The target is a family 2 glycosyl transferase from Pyrobaculum, an enzyme type that moves sugars from a donor onto an acceptor. The binder is a 64-residue helical minibinder. No binding measurement stands behind this page: structures and outcomes alike are computed predictions.

Target sequence: MLPLIAAIAIYDFIHLLTEIRIRPGRLAPCRSVVVMATRGVKGWGRYRDFVDYVVVDDRRTAEEAEAAGLRALLNKYGGKSGALATALEELEAELYIFVDDDAVPGPWLDLLRRSCGRFATAYRWVLDRFQNAFSLGGFDWMVWKKTRFMYGGAMAIPGHRRREVAEALKVCPVDDMAVTAVAEDIEVLPYLVPMEPADGAWEFFIRQATAAKIGNAALWAMELVYYGLWTAAAVLFPPLFLLQAARTALRSRRALGRVDWVQVLLSPIERPLQFAVFLATIPRRCFRWRGRIVCGCSRQSRLPS

Starting binder sequence: MSKLEEFKEKLGLSPREYAKKYKKRGFSKEEFKEIMLVFITGFGLDFSDEELEEVFSFWDEEDL

Computed backbone of the complex, before any changes:
């Protein structure tokens, strides 16, 4: 018992020190395009100042975006992965930056624009404290180079890799999984992306944990075991909760430019919540997303021409 | 153009519409204020303290 608690405490302290040292890589600006897949939203002006292209599912929505002063592409394959694949095939750029339509601009976007030649990503900060308490667990694994993944809400893809990435996106409906499968040397940016909250917390949790399981079952299993062991260790050695509080304070400053002390006070629930949700996903093989059931990666059908 | 009109044009919903949306979802007033501040800052809107309080006050309207 004591050696296991010591091992977890040492690991978690090194994890915090490693996270503190995350900083922007070499700034390498180039000709980039900022692309957003969307089904259409009220107030196209929201995107006009930072999005170069939108990818939409139907011609009428494309005409609405163009009337509002945005450039639009028609999704050739359907779904978000299909929209991103469309942009990679139709646009020519040295760097492709994909952002979600519920992301709030900030320093992360400027750094993505200066990530030429590299796979780069910025992780989310969900603007609902309970959802965020779960969501922040994904960043725990971005701290280490071997467990990094591309977050589909804010990612940069080098143009010389666009064909390989587009083919992966056409095979897998989950954009994060598709891009991560072919990405190498993923750079994780220190700034987080403020994101609008999901409609339902439990559905969001199950979707995220099941997606993690589908994308990398071995890592998902390691996450489940780690969060269980960490939770047990923190009960027996409470200073571990102070490490999590420090981690959450750092993440808050990197997302918001200030510390959200309510989020920090909630930090003790973060890893126990991860463990509980991952336990609930043991029997799950599929999740519902935007009216569709996703059970794994499969070739996407082309839309009728 | 007023600040509230600028907000709606830039963000797609007015502060009143956002208050109604988040109230229906069970958010607290403090969560609403945090989200509005993040939106205003992130989308580059320049609101004074008085204009921010006007945005926050929509949470307290009885018709929401």
């Amino acid at each position: 018992m004591l050696p296991l608690i010591a091992a977890i405490a040492i690991y978690d302290f090194i994890h915090l020190l490693t996270e503190i040292r995350i900083r922007p890589g070499r700034l390498a600006p180039c000709r980039s395009v900022v692309v957003m897949a969307t089904r259409g939203v009220k107030g196209w002006g929201r995107y006009r100042d930072f999005v170069d292209y939108v990818v939409v599912d139907d011609r009428r929505t494309a005409e609405e975006a163009e009337a509002a002063g945005l450039r639009a592409l028609l999704n050739k394959y359907g779904g978000k992965s299909g929209a991103l694949a469309t942009a990679l095939e139709e646009l020519e750029a040295e760097l492709y930056i994909f952002v979600d339509d519920d992301a709030v601009p900030g320093p992360w976007l400027d750094l993505l624009r200066r990530s030429c030649g590299r796979f780069a990503t910025a992780y989310r900060w969900v603007l609902d404290r309970f959802q965020n308490a779960f969501s922040l667990g994904g960043f725990d694994w971005m701290v280490w180079k071997k467990t990094r993944f591309m977050y589909g809400g804010a990612m940069a893809i080098p143009g010389h890799r666009r064909r390989e990435v587009a083919e992966a996106l056409k095979v897998c409906p989950v954009d994060d999984m598709a891009v991560t499968a072919v990405a190498e040397d993923i750079e994780v940016l220190p700034y987080l992306v403020p994101m609008e909250p999901a409609d339902g917390a439990w559905e969001f949790f199950i979707r995220q944990a099941t997606a993690a399981k589908i994308g990398n079952a071995a890592l998902w299993a390691m996450e489940l075991v780690y969060y269980g062991l960490w939770t047990a260790a923190a009960v027996l050695f409470p200073p571990l909760f102070l490490l999590q509080a420090a981690r959450t304070a750092l993440r808050s400053r990197r997302a918001l430019g200030r510390v959200d002390w309510v989020q920090v006070l909630l930090s003790p629930i973060e890893r126990p919540l991860q463990f509980a949700v991952f336990l609930a996903t043991i029997p799950r093989r599929c999740f519902r997303w935007r009216g569709r059931i996703v059970c794994g990666c499969s070739r996407q059908s082309r839309l009728p021409s | 153009m007023s600040k509230l009109e600028e907000f709606k044009e830039k963000l797609g919903l007015s502060p009143r519409e956002y208050a109604k949306k988040y109230k229906k979802r069970g958010f607290s007033k403090e969560e609403f204020k945090e989200i509005m501040l993040v939106f205003i800052t992130g989308f580059g809107l320049d609101f004074s303290d008085e204009e921010l309080e006007e945005v926050f006050s929509f949470w307290d309207e009885e018709d929401l």

In the starting design, helix 1 of the binder places K10 by the target's R46 and D49, with a backbone-to-backbone H-bond to R46 and a salt bridge to D49. On helix 2, K21 pairs with the target's E196 and R25 with its D199, while Y22 rests on its P197. Helix 3 supplies the greasy center: I35, V38, F39 and F43 cover the target's L127, V104, P194 and P105. Two acids on that helix have mixed surroundings. E31 sits near the target's D128, a like charge, and E34 pairs with its R258 but lies close to its D260. Each design below is compared with the reference, meaning the best design so far.

## W59F

W59F is predicted to be favorable for binding, and it becomes the reference. Position 59 is on the binder's helix 4 and has no steady target contact as either W or F, so any benefit must be indirect. Elsewhere, the binder's R25 gains an H-bond to the backbone of the target's A198 and E31 now packs against its R129, while Y22 and F27 let go of its P197. The contacts do not show why a smaller aromatic at position 59 would cause this.

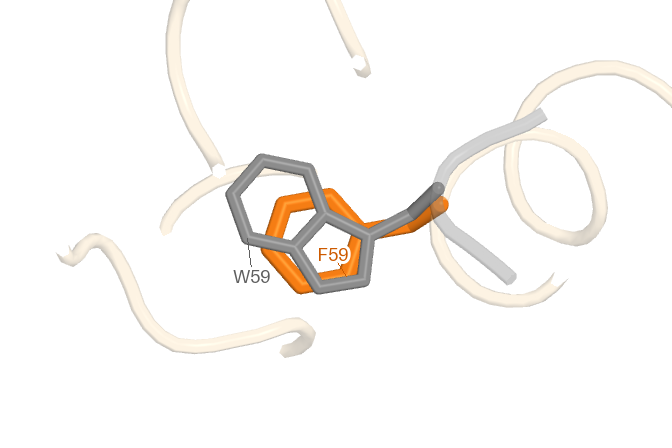
W59F close-up, with the old side chain in gray and the new one in orange; no target residue (blue) is near enough to be drawn. Each close-up shows one of several predicted models, with close polar atoms joined by dashes; the description keeps to bonds found in a majority of the models.

## L11M

L11M renders the binder more potent at binding the target, by prediction, and is carried forward. Residue 11 is on helix 1, beside the target's R46. L11 reaches R46 through a backbone H-bond; M11 instead lays its side chain against it. The neighboring K10 also comes to rest on the target's G45, though E9 loses a salt bridge with its R48. A likely reason is that methionine's long, flexible, uncharged chain can lie along the arginine.

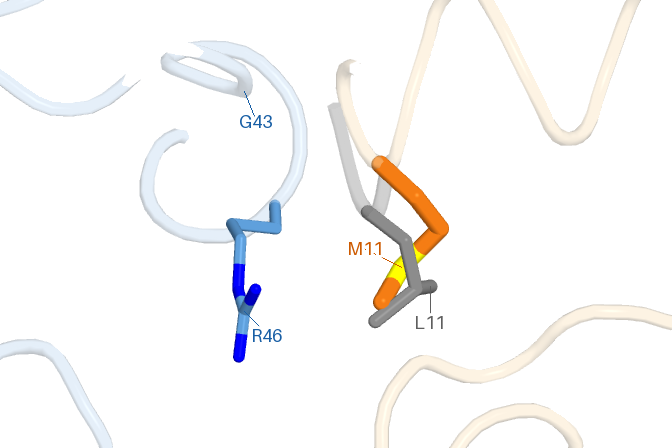
L11M close-up, with the target's G43 and R46.

## S28N+E30R+F43V

What is modeled in this case is S28N+E30R+F43V, and it appears to impair binding to the target severely; the reference stays. S28 and E30 have no steady target contact beforehand, whereas F43, on helix 3, packs on the target's R46, F50, V104 and P105. The triple variant has no reliable predicted placement, so its new contacts cannot be read. Valine is much smaller than phenylalanine and may leave that pocket underfilled, but the three edits are not separated here.

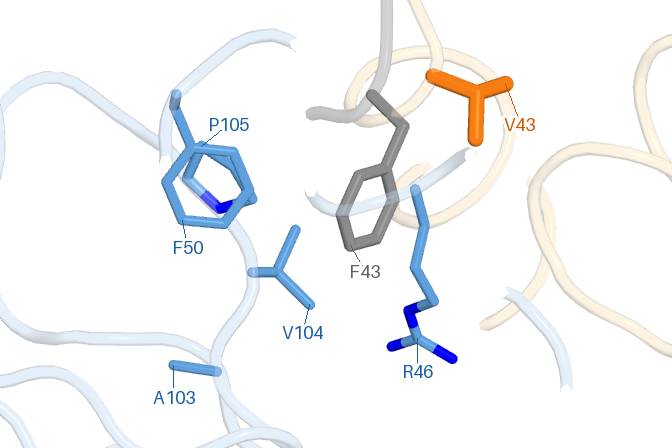
F43V close-up, with the variant laid onto the earlier design's pose and the target's R46, F50, A103, V104 and P105 shown.

## M11F

When introduced into this binder, M11F is predicted to impair binding to the target by a wide margin, so M11 stays. F11 still packs on the target's R46, and the binder's E34 even picks up a salt bridge with its R129. The contact list therefore does not explain the drop. Phenylalanine is bulkier and more rigid than methionine, which may suit this spot less well.

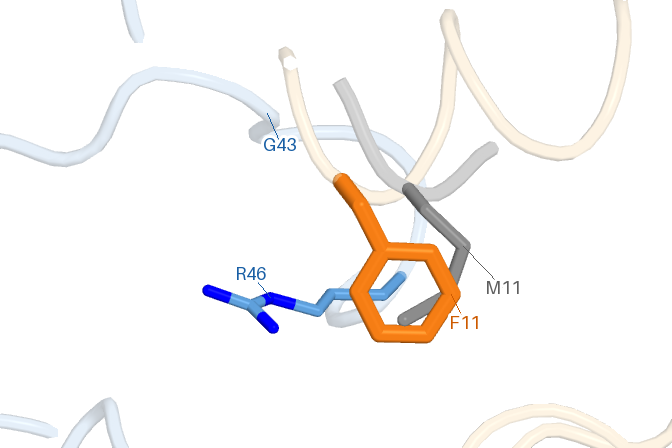
M11F close-up, with the target's G43 and R46.

## F27M+T41K+F43Y

Note: F27M+T41K+F43Y is expected to strengthen the complex with the target, and the trio joins the reference. M27, in the loop before helix 3, keeps F27's contact with the target's D128, and position 41 has no steady contact before or after. Y43 still packs on the target's R46, V104 and P105, no longer on F50, and its side chain adds an H-bond to the backbone of A103. Salt bridges also appear from the binder's E9 to the target's R48 and from E34 to its R129. The hydroxyl that tyrosine adds to an aromatic ring plausibly helps, but the edits were made together and the gain cannot be assigned to one.

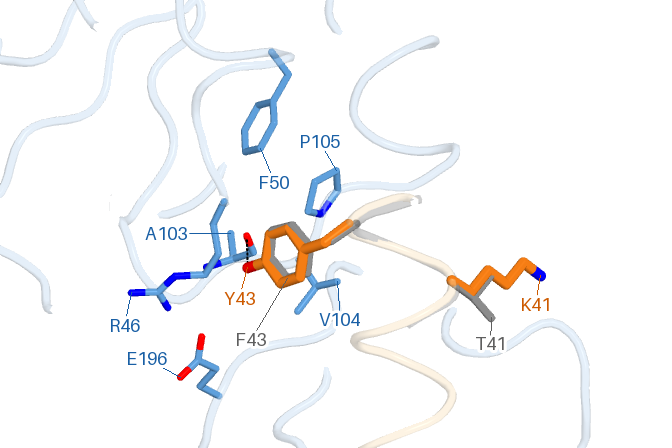
F43Y and T41K close-up, with the target's R46, F50, A103, V104, P105 and E196.

## E31A

It seems that E31A, when placed in the reference, is strongly unfavorable to predicted binding, and it is dropped. E31 faces the target's D128, a like charge, so removing the acid could look harmless. But its side chain also H-bonds to the backbone of the target's R129 and packs on that residue. A31 makes only marginal contact there, and the whole pose shifts: E9 loses the target's R48, R25 loses the backbone of A198, and M27 loses D128. Alanine has no polar group to replace the lost H-bond, which probably matters more than relief from D128.

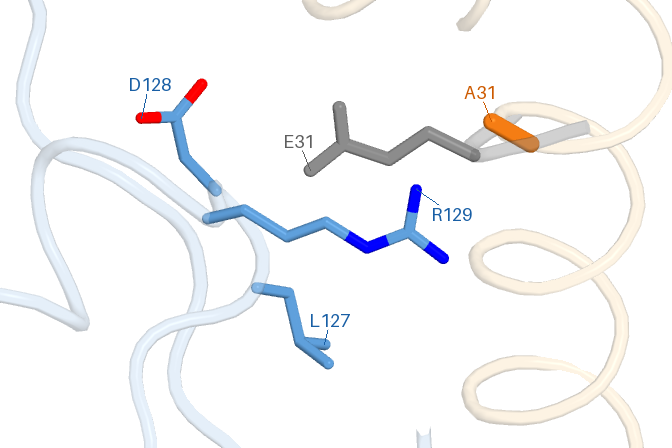
E31A close-up, with the target's L127, D128 and R129.

## E9Q+K10S+R25E

E9Q+K10S+R25E is predicted to be highly unfavorable for binding, and the reference is unchanged. All three positions carry charges matched to the target: E9 pairs with its R48, K10 with its D49 and R25 with its D199. The edits remove the first two charges and reverse the third, placing an acid where the target is already acidic. No trustworthy pose results. Lost charge pairing is a reasonable explanation, though the share owed to each edit is unknown.

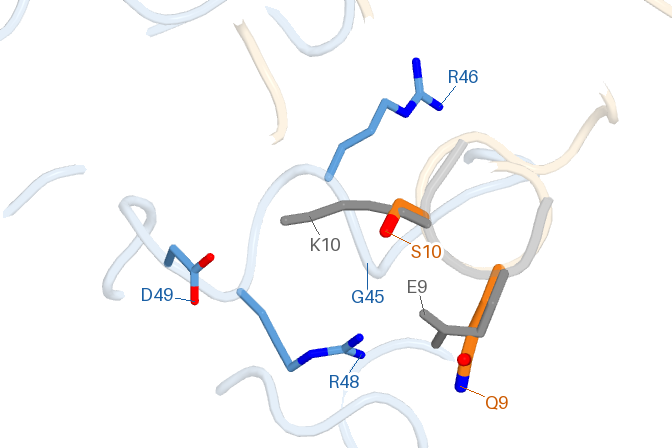
K10S and E9Q close-up, with the variant laid onto the earlier design's pose and the target's G45, R46, R48 and D49 shown.

## E9F+G12E+Y43M

E9F+G12E+Y43M renders the binder far less potent at binding the target, according to the model, and is not kept. The binder settles in a different pose. There F9 packs on the target's P29 and E12 forms salt bridges with its R113 and R114, but M43 only grazes L27, having left R46, V104, P105 and the A103 backbone. The new contacts evidently do not make up for the old site, perhaps because methionine lacks tyrosine's ring and hydroxyl. Again, the edits are not isolated.

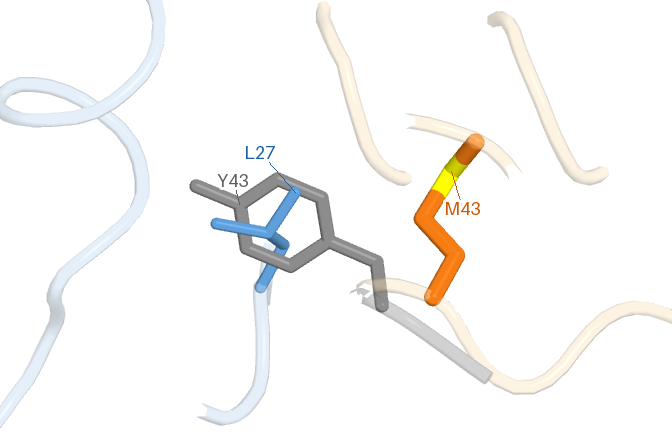
Y43M close-up, with the old binder laid onto the new pose and the target's L27 shown.

## E31L

What is modeled in this case is E31L, and it appears to impair binding to the target greatly; E31 remains. L31 comes only loosely near the target's L127, D128 and R129, and the binder's M27 loses D128. Leucine is similar in bulk to glutamate but cannot H-bond through its side chain, so the lost link to the R129 backbone is again the likely cost.

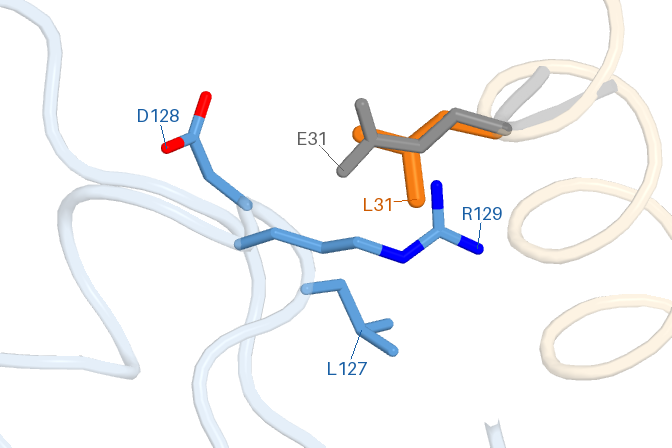
E31L close-up, with the target's L127, D128 and R129.

## M11E

When introduced into this binder, M11E is predicted to impair binding to the target heavily, and it is set aside. Glutamate beside the target's R46 might be expected to form a salt bridge, yet the variant gives no dependable pose in which to look for one. An acid also gives up methionine's greasy surface, and attraction to R46 apparently does not compensate.

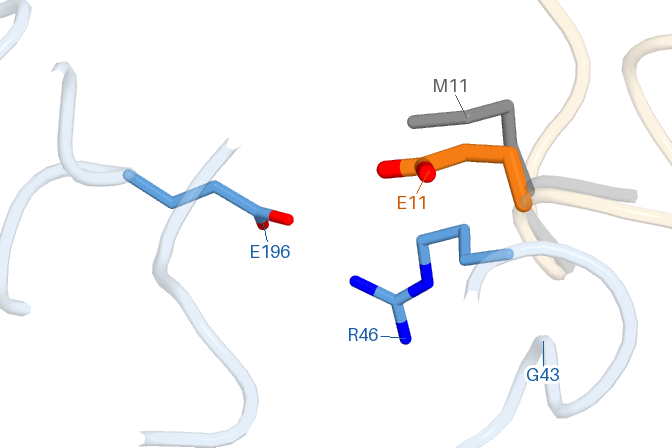
M11E close-up, with the variant laid onto the earlier design's pose and the target's G43, R46 and E196 shown.

## Y43E

Note: Y43E is expected to weaken the complex with the target considerably, so Y43 is retained. As a single edit, it tests this position alone. The tyrosine's packing on the target's R46, V104 and P105 and its H-bond to the A103 backbone have no readable replacement, since the variant's placement is uncertain. A charged, non-aromatic side chain is probably a poor match for V104 and P105.

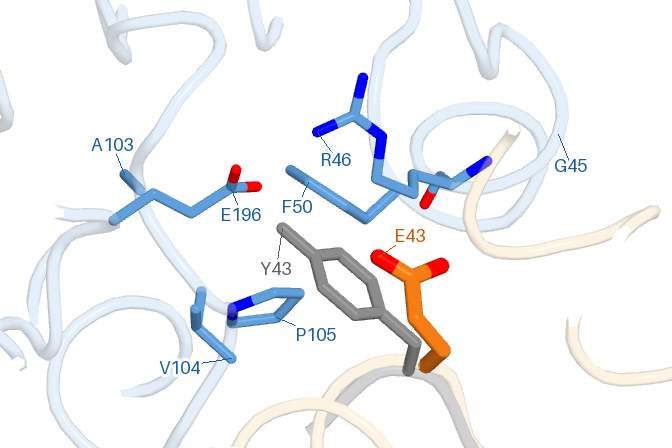
Y43E close-up, with the variant laid onto the earlier design's pose and the target's G45, R46, F50, A103, V104, P105 and E196 shown.

## M11K

It seems that M11K, when placed in the reference, is markedly unfavorable to predicted binding; M11 is kept. K11 does find a salt bridge with the target's E196, but it also brings a positive charge close to R46, and the neighboring K10 loses its packing on G45. Repulsion from R46 may outweigh the new pairing.

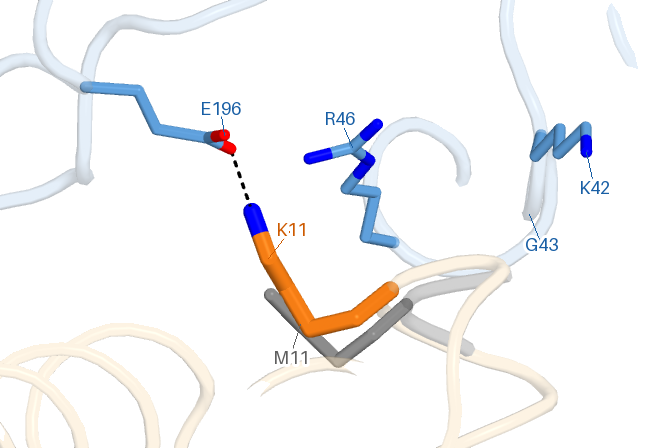
M11K close-up, with the target's K42, G43, R46 and E196.

## R25N

R25N is predicted to be very unfavorable for binding, and R25 stays in the reference. R25 on helix 2 does three jobs: a salt bridge with the target's D199, a side-chain H-bond to the backbone of A198 and packing on P197. N25 has no steady target contact. Some compensation appears, with Y22 H-bonding to the target's E196 and E31 forming a salt bridge with R129, but E30's salt bridge with R129 and M27's contact with D128 disappear. Asparagine is shorter and uncharged, so it cannot replace the pairing with D199.

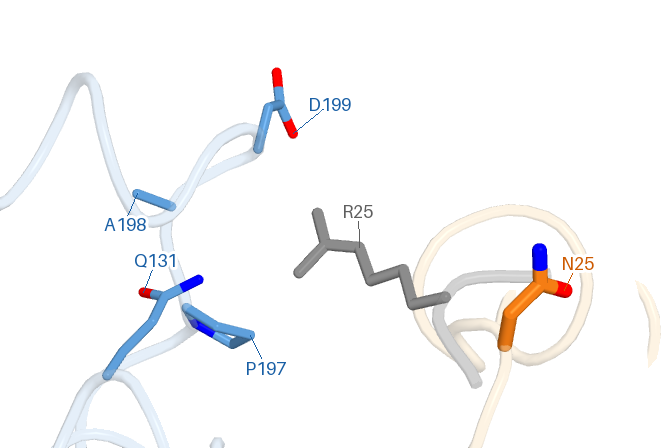
R25N close-up, with the target's Q131, P197, A198 and D199.

## Y22F+E34I+F39Y

Y22F+E34I+F39Y renders the binder neither more nor less potent at binding the target, by prediction, and the reference is kept. F22 loses the target's P197. I34 gives up salt bridges with R129 and R258, though it also removes a like charge near D260, on which it now packs. Y39 stays on V104 and gains an H-bond to E196. Gains and losses may roughly cancel, but the combination cannot show which edits help or hurt.

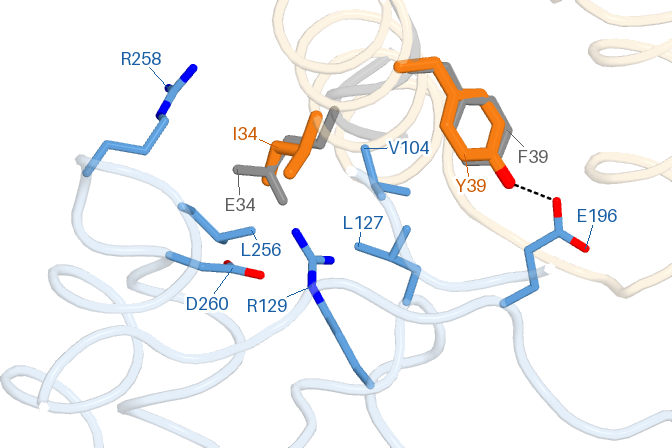
E34I and F39Y close-up, with the target's V104, L127, R129, E196, L256, R258 and D260.

## E31D

What is modeled in this case is E31D, and it appears to impair binding to the target sharply, so E31 is retained. D31 keeps the negative charge, packs on the target's R129 and forms a salt bridge with it, yet the H-bond to the R129 backbone is gone. Y18 and Y22 gain H-bonds to R46 and E196, while E9, R25 and M27 lose their contacts with R48, the A198 backbone and D128. Aspartate is one carbon shorter, which may be enough to lose the backbone link.

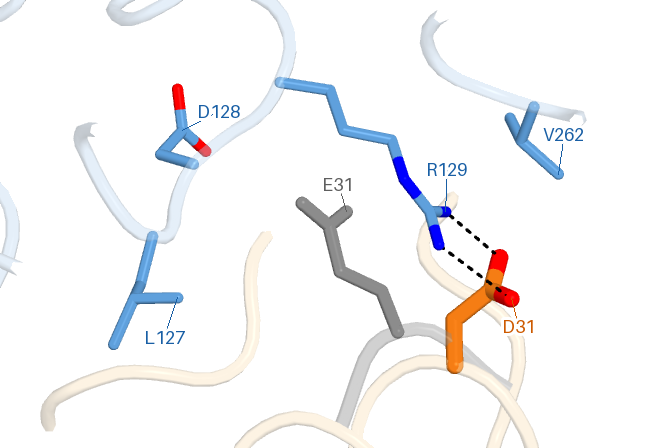
E31D close-up, with the target's L127, D128, R129 and V262.

## The best design

The best design is the one reached with F27M+T41K+F43Y, which also carries W59F and L11M. It is predicted to bind far better than the starting design, with a confidently modeled interface.

Final binder sequence: MSKLEEFKEKMGLSPREYAKKYKKRGMSKEEFKEIMLVFIKGYGLDFSDEELEEVFSFFDEEDL

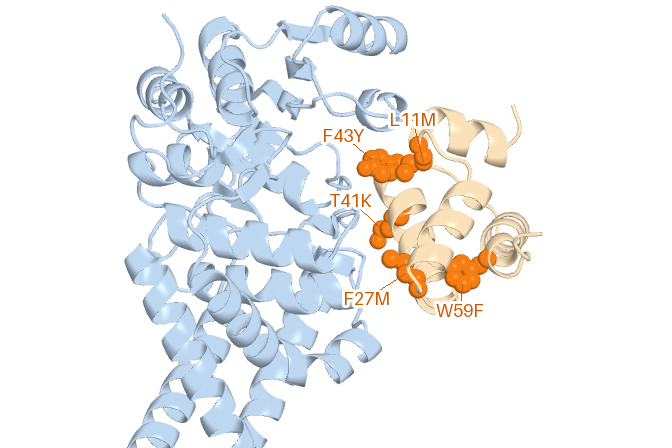
The whole final complex, with the target in pale blue, the binder in pale orange and the side chains that differ from the start as orange spheres.

## What this target wants from a binder

The predictions favor a greasy center edged with well-placed charges. Position 43 wants a large aromatic over the target's R46, V104 and P105. Tyrosine is the best-supported choice, although it arrived with other edits; glutamate fails alone, and valine and methionine fail in combinations. Position 11 wants methionine against R46: leucine is weaker, and phenylalanine, glutamate and lysine are all much worse.

Position 31 wants glutamate specifically. Alanine, leucine and aspartate each lose its H-bond to the R129 backbone, so nearness to D128 is no reason to replace it. Position 25 wants arginine for D199, A198 and P197. Keeping E9 opposite R48 and K10 opposite D49 looks sensible, but those positions were changed only in groups. Positions 22, 34 and 39 may be more tolerant, with the same caution. Above all, avoid trading away a matched charge or the aromatic at 43, and do not assume that a new salt bridge will repay a lost contact.